# A nanobody against a lipoyl-binding domain from Vagococcus acidifermentans

A lysine in an exposed turn, at the position where domains of this family typically carry lipoic acid, marked one edge of the binding site. The target was a lipoyl-binding domain-containing protein from Vagococcus acidifermentans, possibly one domain of it, and the binder was a 126-residue nanobody. Nothing was measured in the lab: every structure was predicted, and every effect was judged from the modelled interface.

Target sequence: MNDMKQQVTYPQLSQKSDKGMLVAWHKEVGQPVTAGEVLYEVETEKAVHQIESLYSGILAEVLKEEGEELTNGDILALIEEVVS

Starting nanobody: QVQLQESGGGLVQAGGSLRLSCAASERISNAIAMGWFRQGPGKEREFAAAITLRWGHTYYADSVKGRFTISRDNDKNTVYLQMNSLKPDDTAVYYCAALRSGGPEGRITPEHVAYWGQGTQVTVSS

Predicted complex (target, then binder):
């Protein structure tokens, strides 16, 4: 039995500061996502970063909205991996 | 209720400069950035410039990059647009905007705007 849902977590960008602001989603719930595609953009003090998905599947749920603050380790979304 | 008040528009000759200001009536908790859109005669309203409220990163439309500079006063809920080397094509109503979000790859559209100002006319004569 496969665990088909993967947690998209906000990665550790720095040992000192983990804060970011979610600027934009590149996908909507229900859309397919391919590993390596940009999934969202986050603003930090240093830059605006494009963050790629680690997983392929369907974006099943969004847990953080654009404009919300992110802290290292926060779960932003769930991707349901497609078993083919 | 958040209100955005623009100032600084007017008539200027080509090659001149103007500085626009936009003051928010209070801190805007549901906005990540403030900036400017413009609408020229016979054109759709288009993004010009924005600056993020927390860390001050800037975005510019290609048509204004290098000529316009956006800035923010940290304490006054105010953004400024310094417009240099103005051209007749810059003639437009300039609208202050508070942005709820950015767009993918910096593609900011009116759909990303939470609050609009009333607009200020900038006219650049040849």
């Amino acid at each position: 039995m496969n665990d088909m849902k993967q947690q998209v977590t906000y990665p550790q960008l720095s040992q000192k500061s983990d804060k970011g602001m979610l600027v934009a989603w590149h996908k909507e719930v229900g859309q397919p996502v391919t590993a390596g595609e940009v999934l969202y953009e986050v603003e930090t003090e240093k830059a605006v970063h494009q963050i790629e998905s680690l997983y392929s599947g369907i974006l099943a749920e969004v847990l953080k909205e654009e404009g919300e603050e992110l802290t290292n380790g926060d779960i932003l979304a769930l991707i349901e991996e497609v078993v083919s | 209720q958040v209100q955005l008040q623009e100032s600084g528009g007017g008539l200027v000759q080509a090659g001149g400069s103007l500085r626009l200001s936009c003051a928010a009536s209070e801190r805007i908790s549901n906005a990540i950035a403030m900036g400017w859109f413009r609408q020229g005669p016979g054109k759709e309203r288009e993004f010009a410039a924005a600056i993020t409220l927390r860390w001050g990163h800037t975005y510019y439309a290609d048509s204004v990059k290098g000529r316009f500079t956006i800035s923010r006063d940290n304490d006054k809920n105010t953004v400024y647009l310094q417009m240099n080397s103005l051209k007749p094509d810059d003639t437009a109503v300039y609208y202050c905007a508070a942005l709820r979000s950015g767009g993918p790859e910096g593609r900011i559209t009116p759909e990303h705007v939470a609050y609009w100002g009333q607009g200020t006319q900038v006219t650049v004569s040849s």

Residues are numbered sequentially along each chain, not by an antibody scheme. In the starting model, the nanobody's CDR2 lay along the target stretch from Glu43 to Val48, which includes that lysine, Lys46. CDR1 touched the target's Val23 and Gly67, while CDR3 reached Val23, His26, Glu41 and Glu66. Each variant was built on and compared with the best design so far, called the reference.

## 1. W55R and E105D

Together, W55R in CDR2 and E105D in CDR3 ranked far worse, and the model could not place the variant with confidence. The binder's Trp55 had rested against the target's Gly20, Met21, Glu43, Thr44 and Glu45, while the backbone of Glu105 had hydrogen-bonded to target Glu41. Arginine traded a broad ring for a flexible charged chain, and aspartate shortened the acid, but their effects could not be separated.

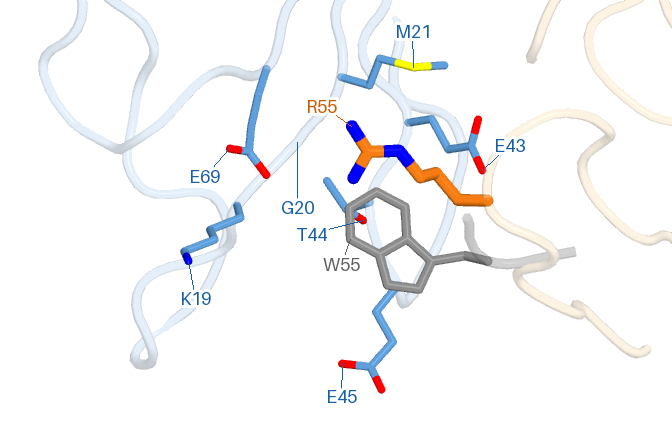
W55R near target Met21 and Glu43 to Glu45, with the old side chain gray, the new one orange and target residues blue. Here and below, any dashes link polar atoms that lie close in one sampled model; the text counts only contacts that most of the models share.

## 2. H57W

H57W in CDR2 was strongly disfavored by the calculation, which found no reliable binding mode. The binder's His57 had nestled against target Glu43, Lys46, Ala47 and Val48 and hydrogen-bonded to the backbone of Thr44 and Glu45. Tryptophan was probably too bulky to preserve that close polar fit.

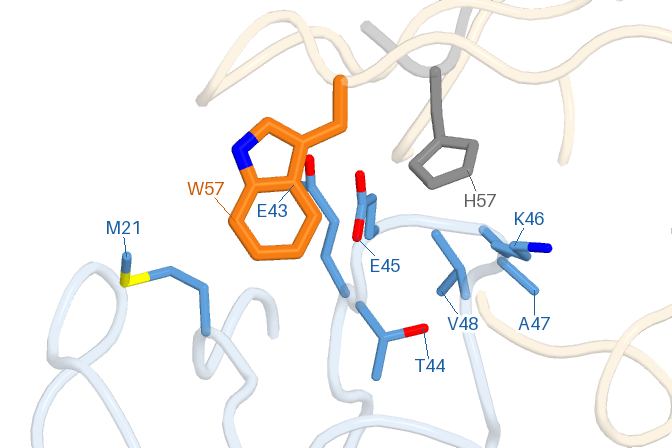
H57W beside the target stretch from Glu43 to Val48.

## 3. W55E

Predicted affinity decreased sharply with W55E, and the docking became uncertain. The edit removed the ring that had covered the target's Gly20 and Met21 and brought an acid near its Glu43 and Glu45. Lost surface and charge repulsion could both have contributed.

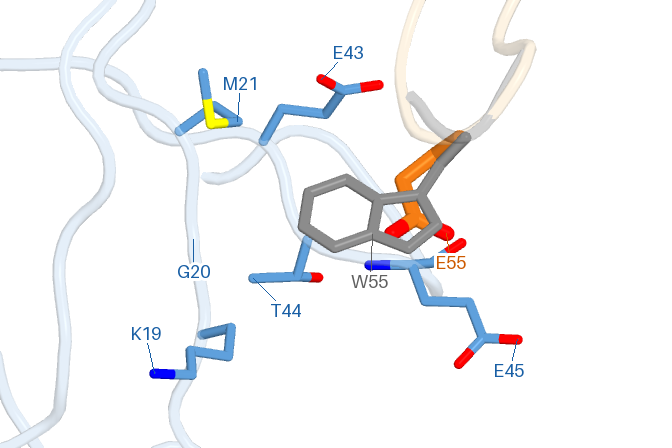
W55E, laid onto the earlier design's pose, near target Gly20, Met21, Glu43 and Glu45.

## 4. I32F and G102Y

The variant combining I32F in CDR1 with G102Y in CDR3 ranked far worse and gave no trustworthy complex. The binder's Ile32 had touched target Val23 and Gly67, and Gly102 had made a main-chain hydrogen bond with Val23. Aromatic rings at both positions may have crowded that valine, though either edit alone could have been responsible.

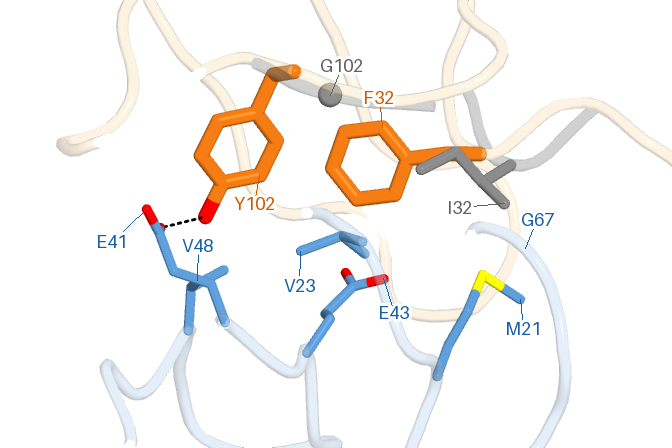
G102Y and I32F with target Met21, Val23 and Gly67.

## 5. W55F

W55F was expected to reduce affinity greatly, with no dependable placement of the binder. Phenylalanine kept an aromatic face but offered less area than tryptophan to the target patch from Gly20 and Met21 to Glu45. This reference may have relied on that extra coverage, although the contacts did not establish why the drop was so large.

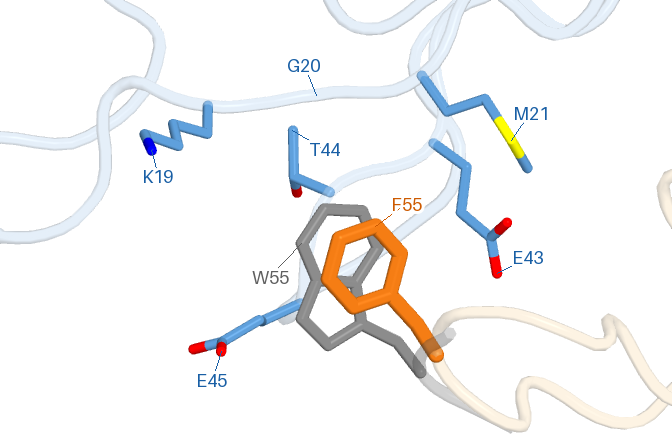
W55F with target Gly20, Met21 and Glu43 to Glu45.

## 6. R54F and S101I

The calculation heavily disfavored R54F in CDR2 paired with S101I in CDR3, leaving the binding mode unresolved. The binder's Arg54 had touched target Met21 and formed a salt bridge with Glu69, and Ser101 had hydrogen-bonded to target Glu66. Neither hydrophobic replacement could offer these acids a polar partner, a plausible cause that could not be assigned to one edit.

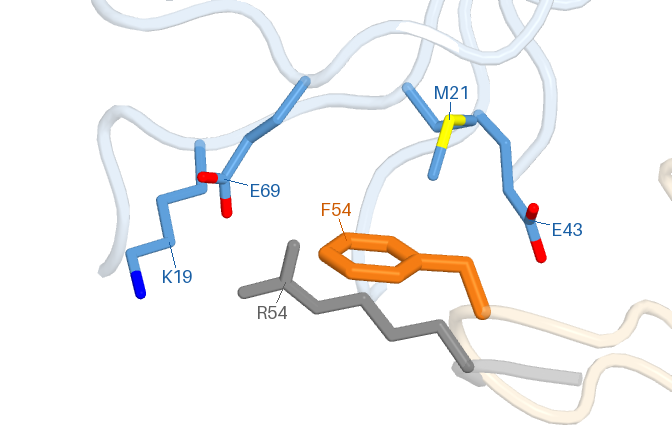
R54F near target Lys19, Met21 and Glu69.

## 7. G103E

G103E in CDR3 ranked far worse, and no convincing complex emerged. The binder's Gly103 had only grazed target Ala24 and Glu41, so lost contacts explained little. The loop may have needed glycine's flexibility, or the new acid may have been repelled by Glu41.

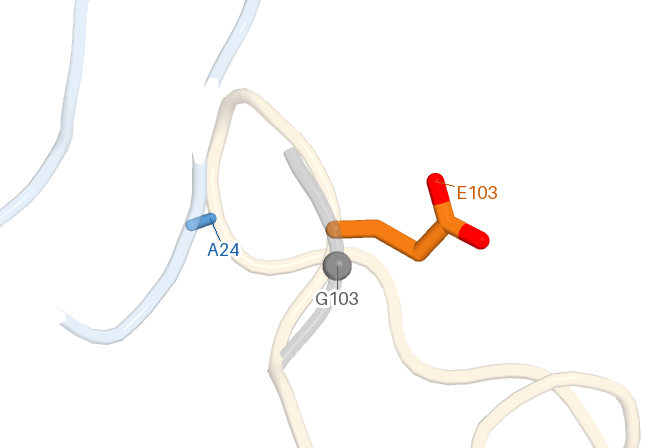
G103E next to target Ala24.

## 8. T52N and Y59F

With T52N and Y59F, both in CDR2, predicted affinity decreased steeply and the binder's position became unreliable. Its Thr52 had leaned on and hydrogen-bonded to target Glu43, whereas Tyr59 had merely brushed Val48. Disturbing the threonine's bond seemed the likelier cause, but neither edit was tested alone.

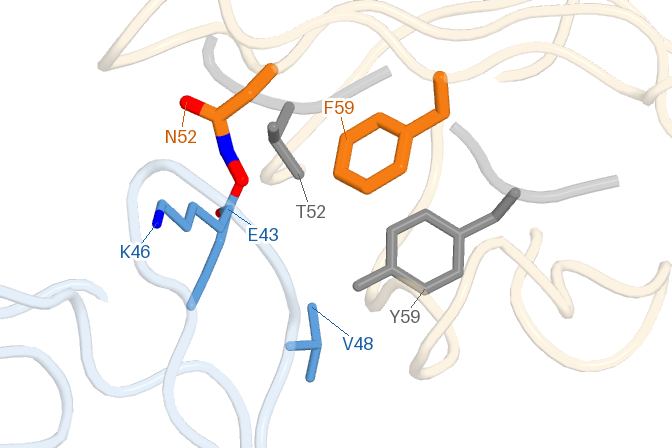
T52N and Y59F with target Glu43, Lys46 and Val48.

## 9. S101T

S101T ranked plainly worse. The binder's Thr101 still touched target Glu66 but no longer hydrogen-bonded to it. Elsewhere, Ile32 lost contact with the target's Gly67, and Arg54 with its Met21. The added methyl group may have turned the hydroxyl away and nudged the neighboring loops.

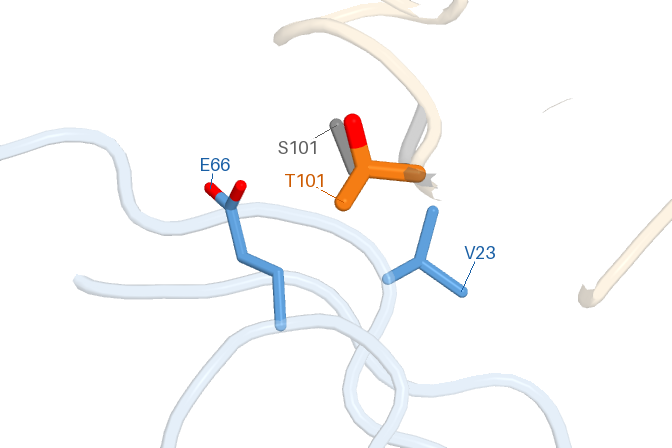
S101T with target Val23 and Glu66.

## 10. G102P

G102P left predicted affinity about unchanged, and the starting design remained the reference. Proline, which has no backbone NH, gave up the main-chain hydrogen bond to target Val23 and pressed its ring against that residue instead. Contact with target Met21 passed from the binder's Arg54 to Ile32. The new packing may have offset the lost bond.

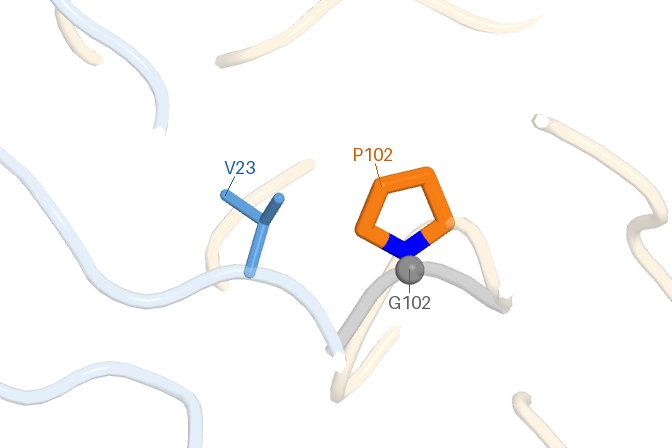
G102P beside target Val23.

## 11. G102L

G102L was favored by the calculation and became the reference. The binder's Leu102 kept the main-chain bond to target Val23 and added side-chain contact with it, probably combining the advantages of glycine and proline.

The surrounding contacts shifted as well. The binder's Ile32 reached target Met21, while Arg54 and Trp55 lost it. His57 gained a hydrogen bond to target Glu43 and contact with Glu45, but lost its bond to the Thr44 backbone.

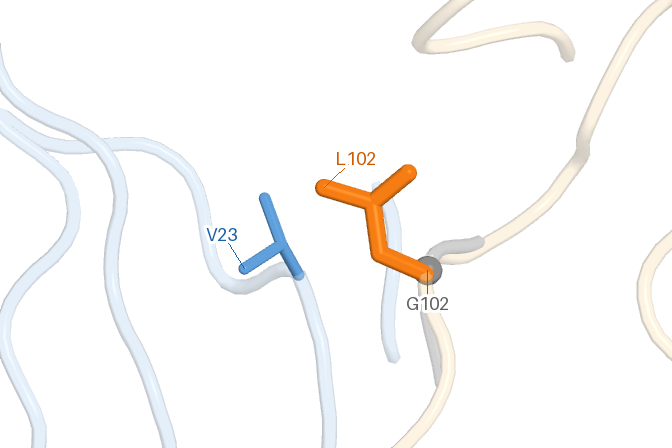
G102L beside target Val23.

## 12. P104R

P104R in CDR3 ranked level with the reference and was not kept. Like proline, the arginine lay against target His26, and it added hydrogen bonds to the backbone of Trp25 and His26. Contact with target Met21 moved from the binder's Ile32 to Trp55. The new bonds may only have repaid the cost of replacing a rigid residue with a flexible one.

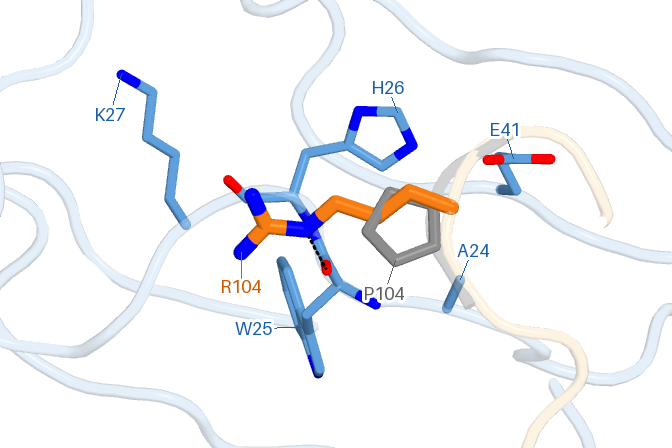
P104R with target Ala24, Trp25, His26 and Lys27.

## 13. E105Y

E105Y was expected to enhance affinity, and it joined G102L in the reference. The binder's Tyr105 retained the backbone hydrogen bond to target Glu41 and laid its ring against His26 and Gln50. Ser101 also gained a bond to the backbone of target Val23. The benefit plausibly came from the added packing and from removing a negative charge near Glu41.

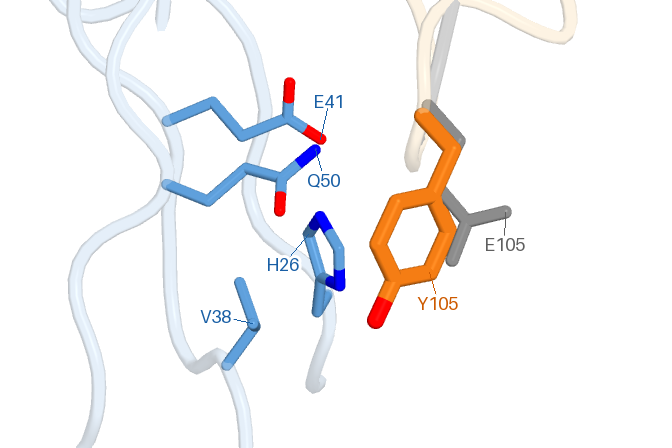
E105Y among target His26, Val38, Glu41 and Gln50.

## 14. I32V and G106I

Predicted affinity increased with I32V in CDR1 and G106I in CDR3, and both were carried forward. The binder's smaller Val32 kept contact with target Val23 but let go of Met21 and Gly67. Gly106 had scarcely reached target Glu41, whereas Ile106 settled against Val48. That hydrophobic contact was an appealing explanation, but no variant isolated it.

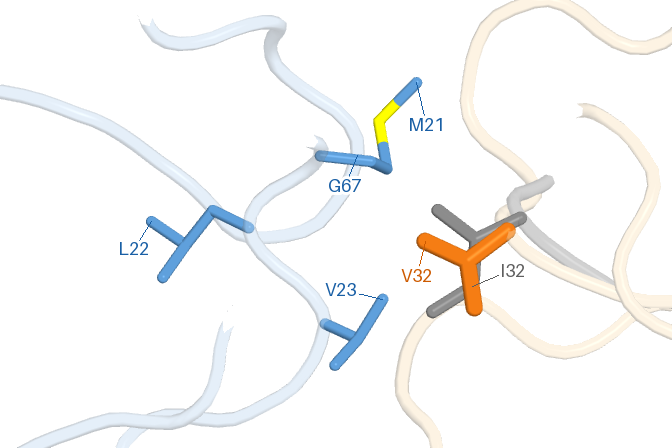
I32V with target Met21, Leu22, Val23 and Gly67.

## 15. L102K

L102K ranked far worse, and the model lost confidence in the complex. The binder's Leu102 had supplied both a main-chain bond and nonpolar contact to target Val23. Lysine could in principle make the same bond, so the likelier problem was a charge placed in hydrophobic surroundings, despite the many acids elsewhere on the site.

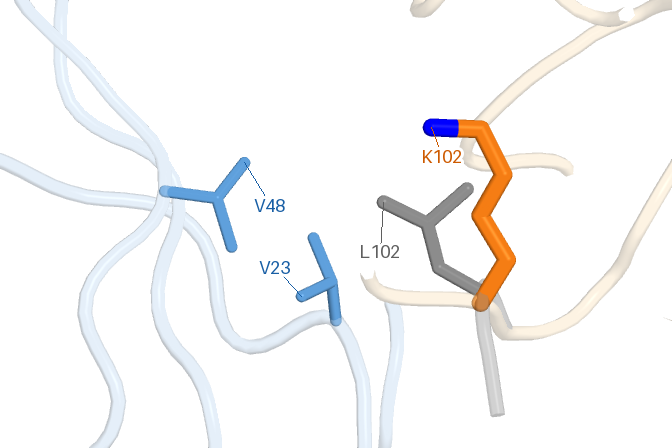
L102K with target Val23 and Val48.

## 16. W55F

On the current reference, W55F made no clear difference to predicted affinity and was not adopted. The binder's Phe55 stayed against target Glu43, Thr44 and Glu45 but lost Gly20, and Ser101 lost its hydrogen bond to target Glu66. The same edit had been strongly disfavored in variant 5. The contacts since added by CDR3 may have made the complex less dependent on the larger ring.

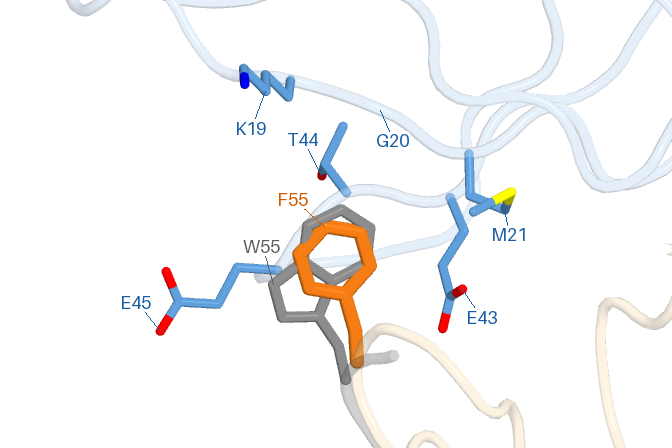
W55F near target Gly20 and Glu43 to Glu45.

## What the predictions favored

The best design was variant 14, carrying I32V, G102L, E105Y and G106I. It ranked far better than the start, and its interface was predicted with confidence.

Final nanobody: QVQLQESGGGLVQAGGSLRLSCAASERISNAVAMGWFRQGPGKEREFAAAITLRWGHTYYADSVKGRFTISRDNDKNTVYLQMNSLKPDDTAVYYCAALRSLGPYIRITPEHVAYWGQGTQVTVSS

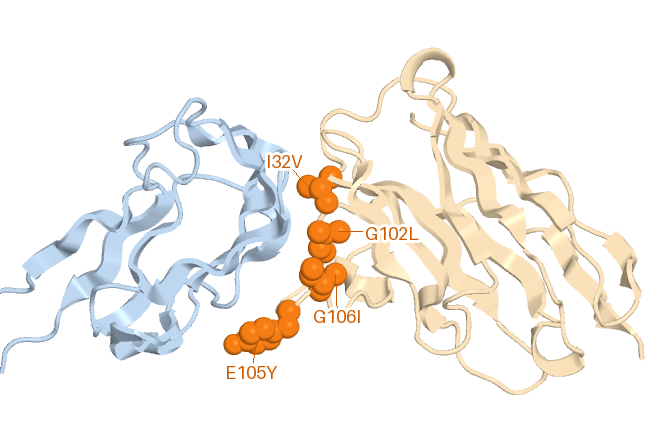
The final complex, with the target pale blue, the binder pale orange and the side chains that differ from the start as orange spheres.

In CDR2, the predictions favored keeping the starting chemistry. The binder's Thr52 and His57 hydrogen-bonded to target Glu43, with the compact histidine also fitting the backbone at Glu45. Arg54 paired with target Glu69, though it sat near the like charge of Lys19. The threonine and arginine were only edited in pairs, so their individual importance remained uncertain. Position 55 suited an aromatic ring over target Glu43 to Glu45, with tryptophan the safer choice and phenylalanine tolerated only in the improved design.

The predicted gains centered on adding uncharged packing in CDR3 while preserving backbone hydrogen bonds. Leucine at 102 covered target Val23, and tyrosine at 105 met His26 and Gln50. Isoleucine at 106, against target Val48, was favored together with valine at 32, against Val23. Serine suited position 101 beside target Glu66, and position 104 accepted either proline or arginine.

The calculations argued against acids at binder positions 55 and 103, lysine at 102, tryptophan at 57, threonine at 101, and aromatic rings at 32 and 102 together. Overall, they favored polar partners for the target's glutamates and moderately sized hydrophobic side chains over its valines.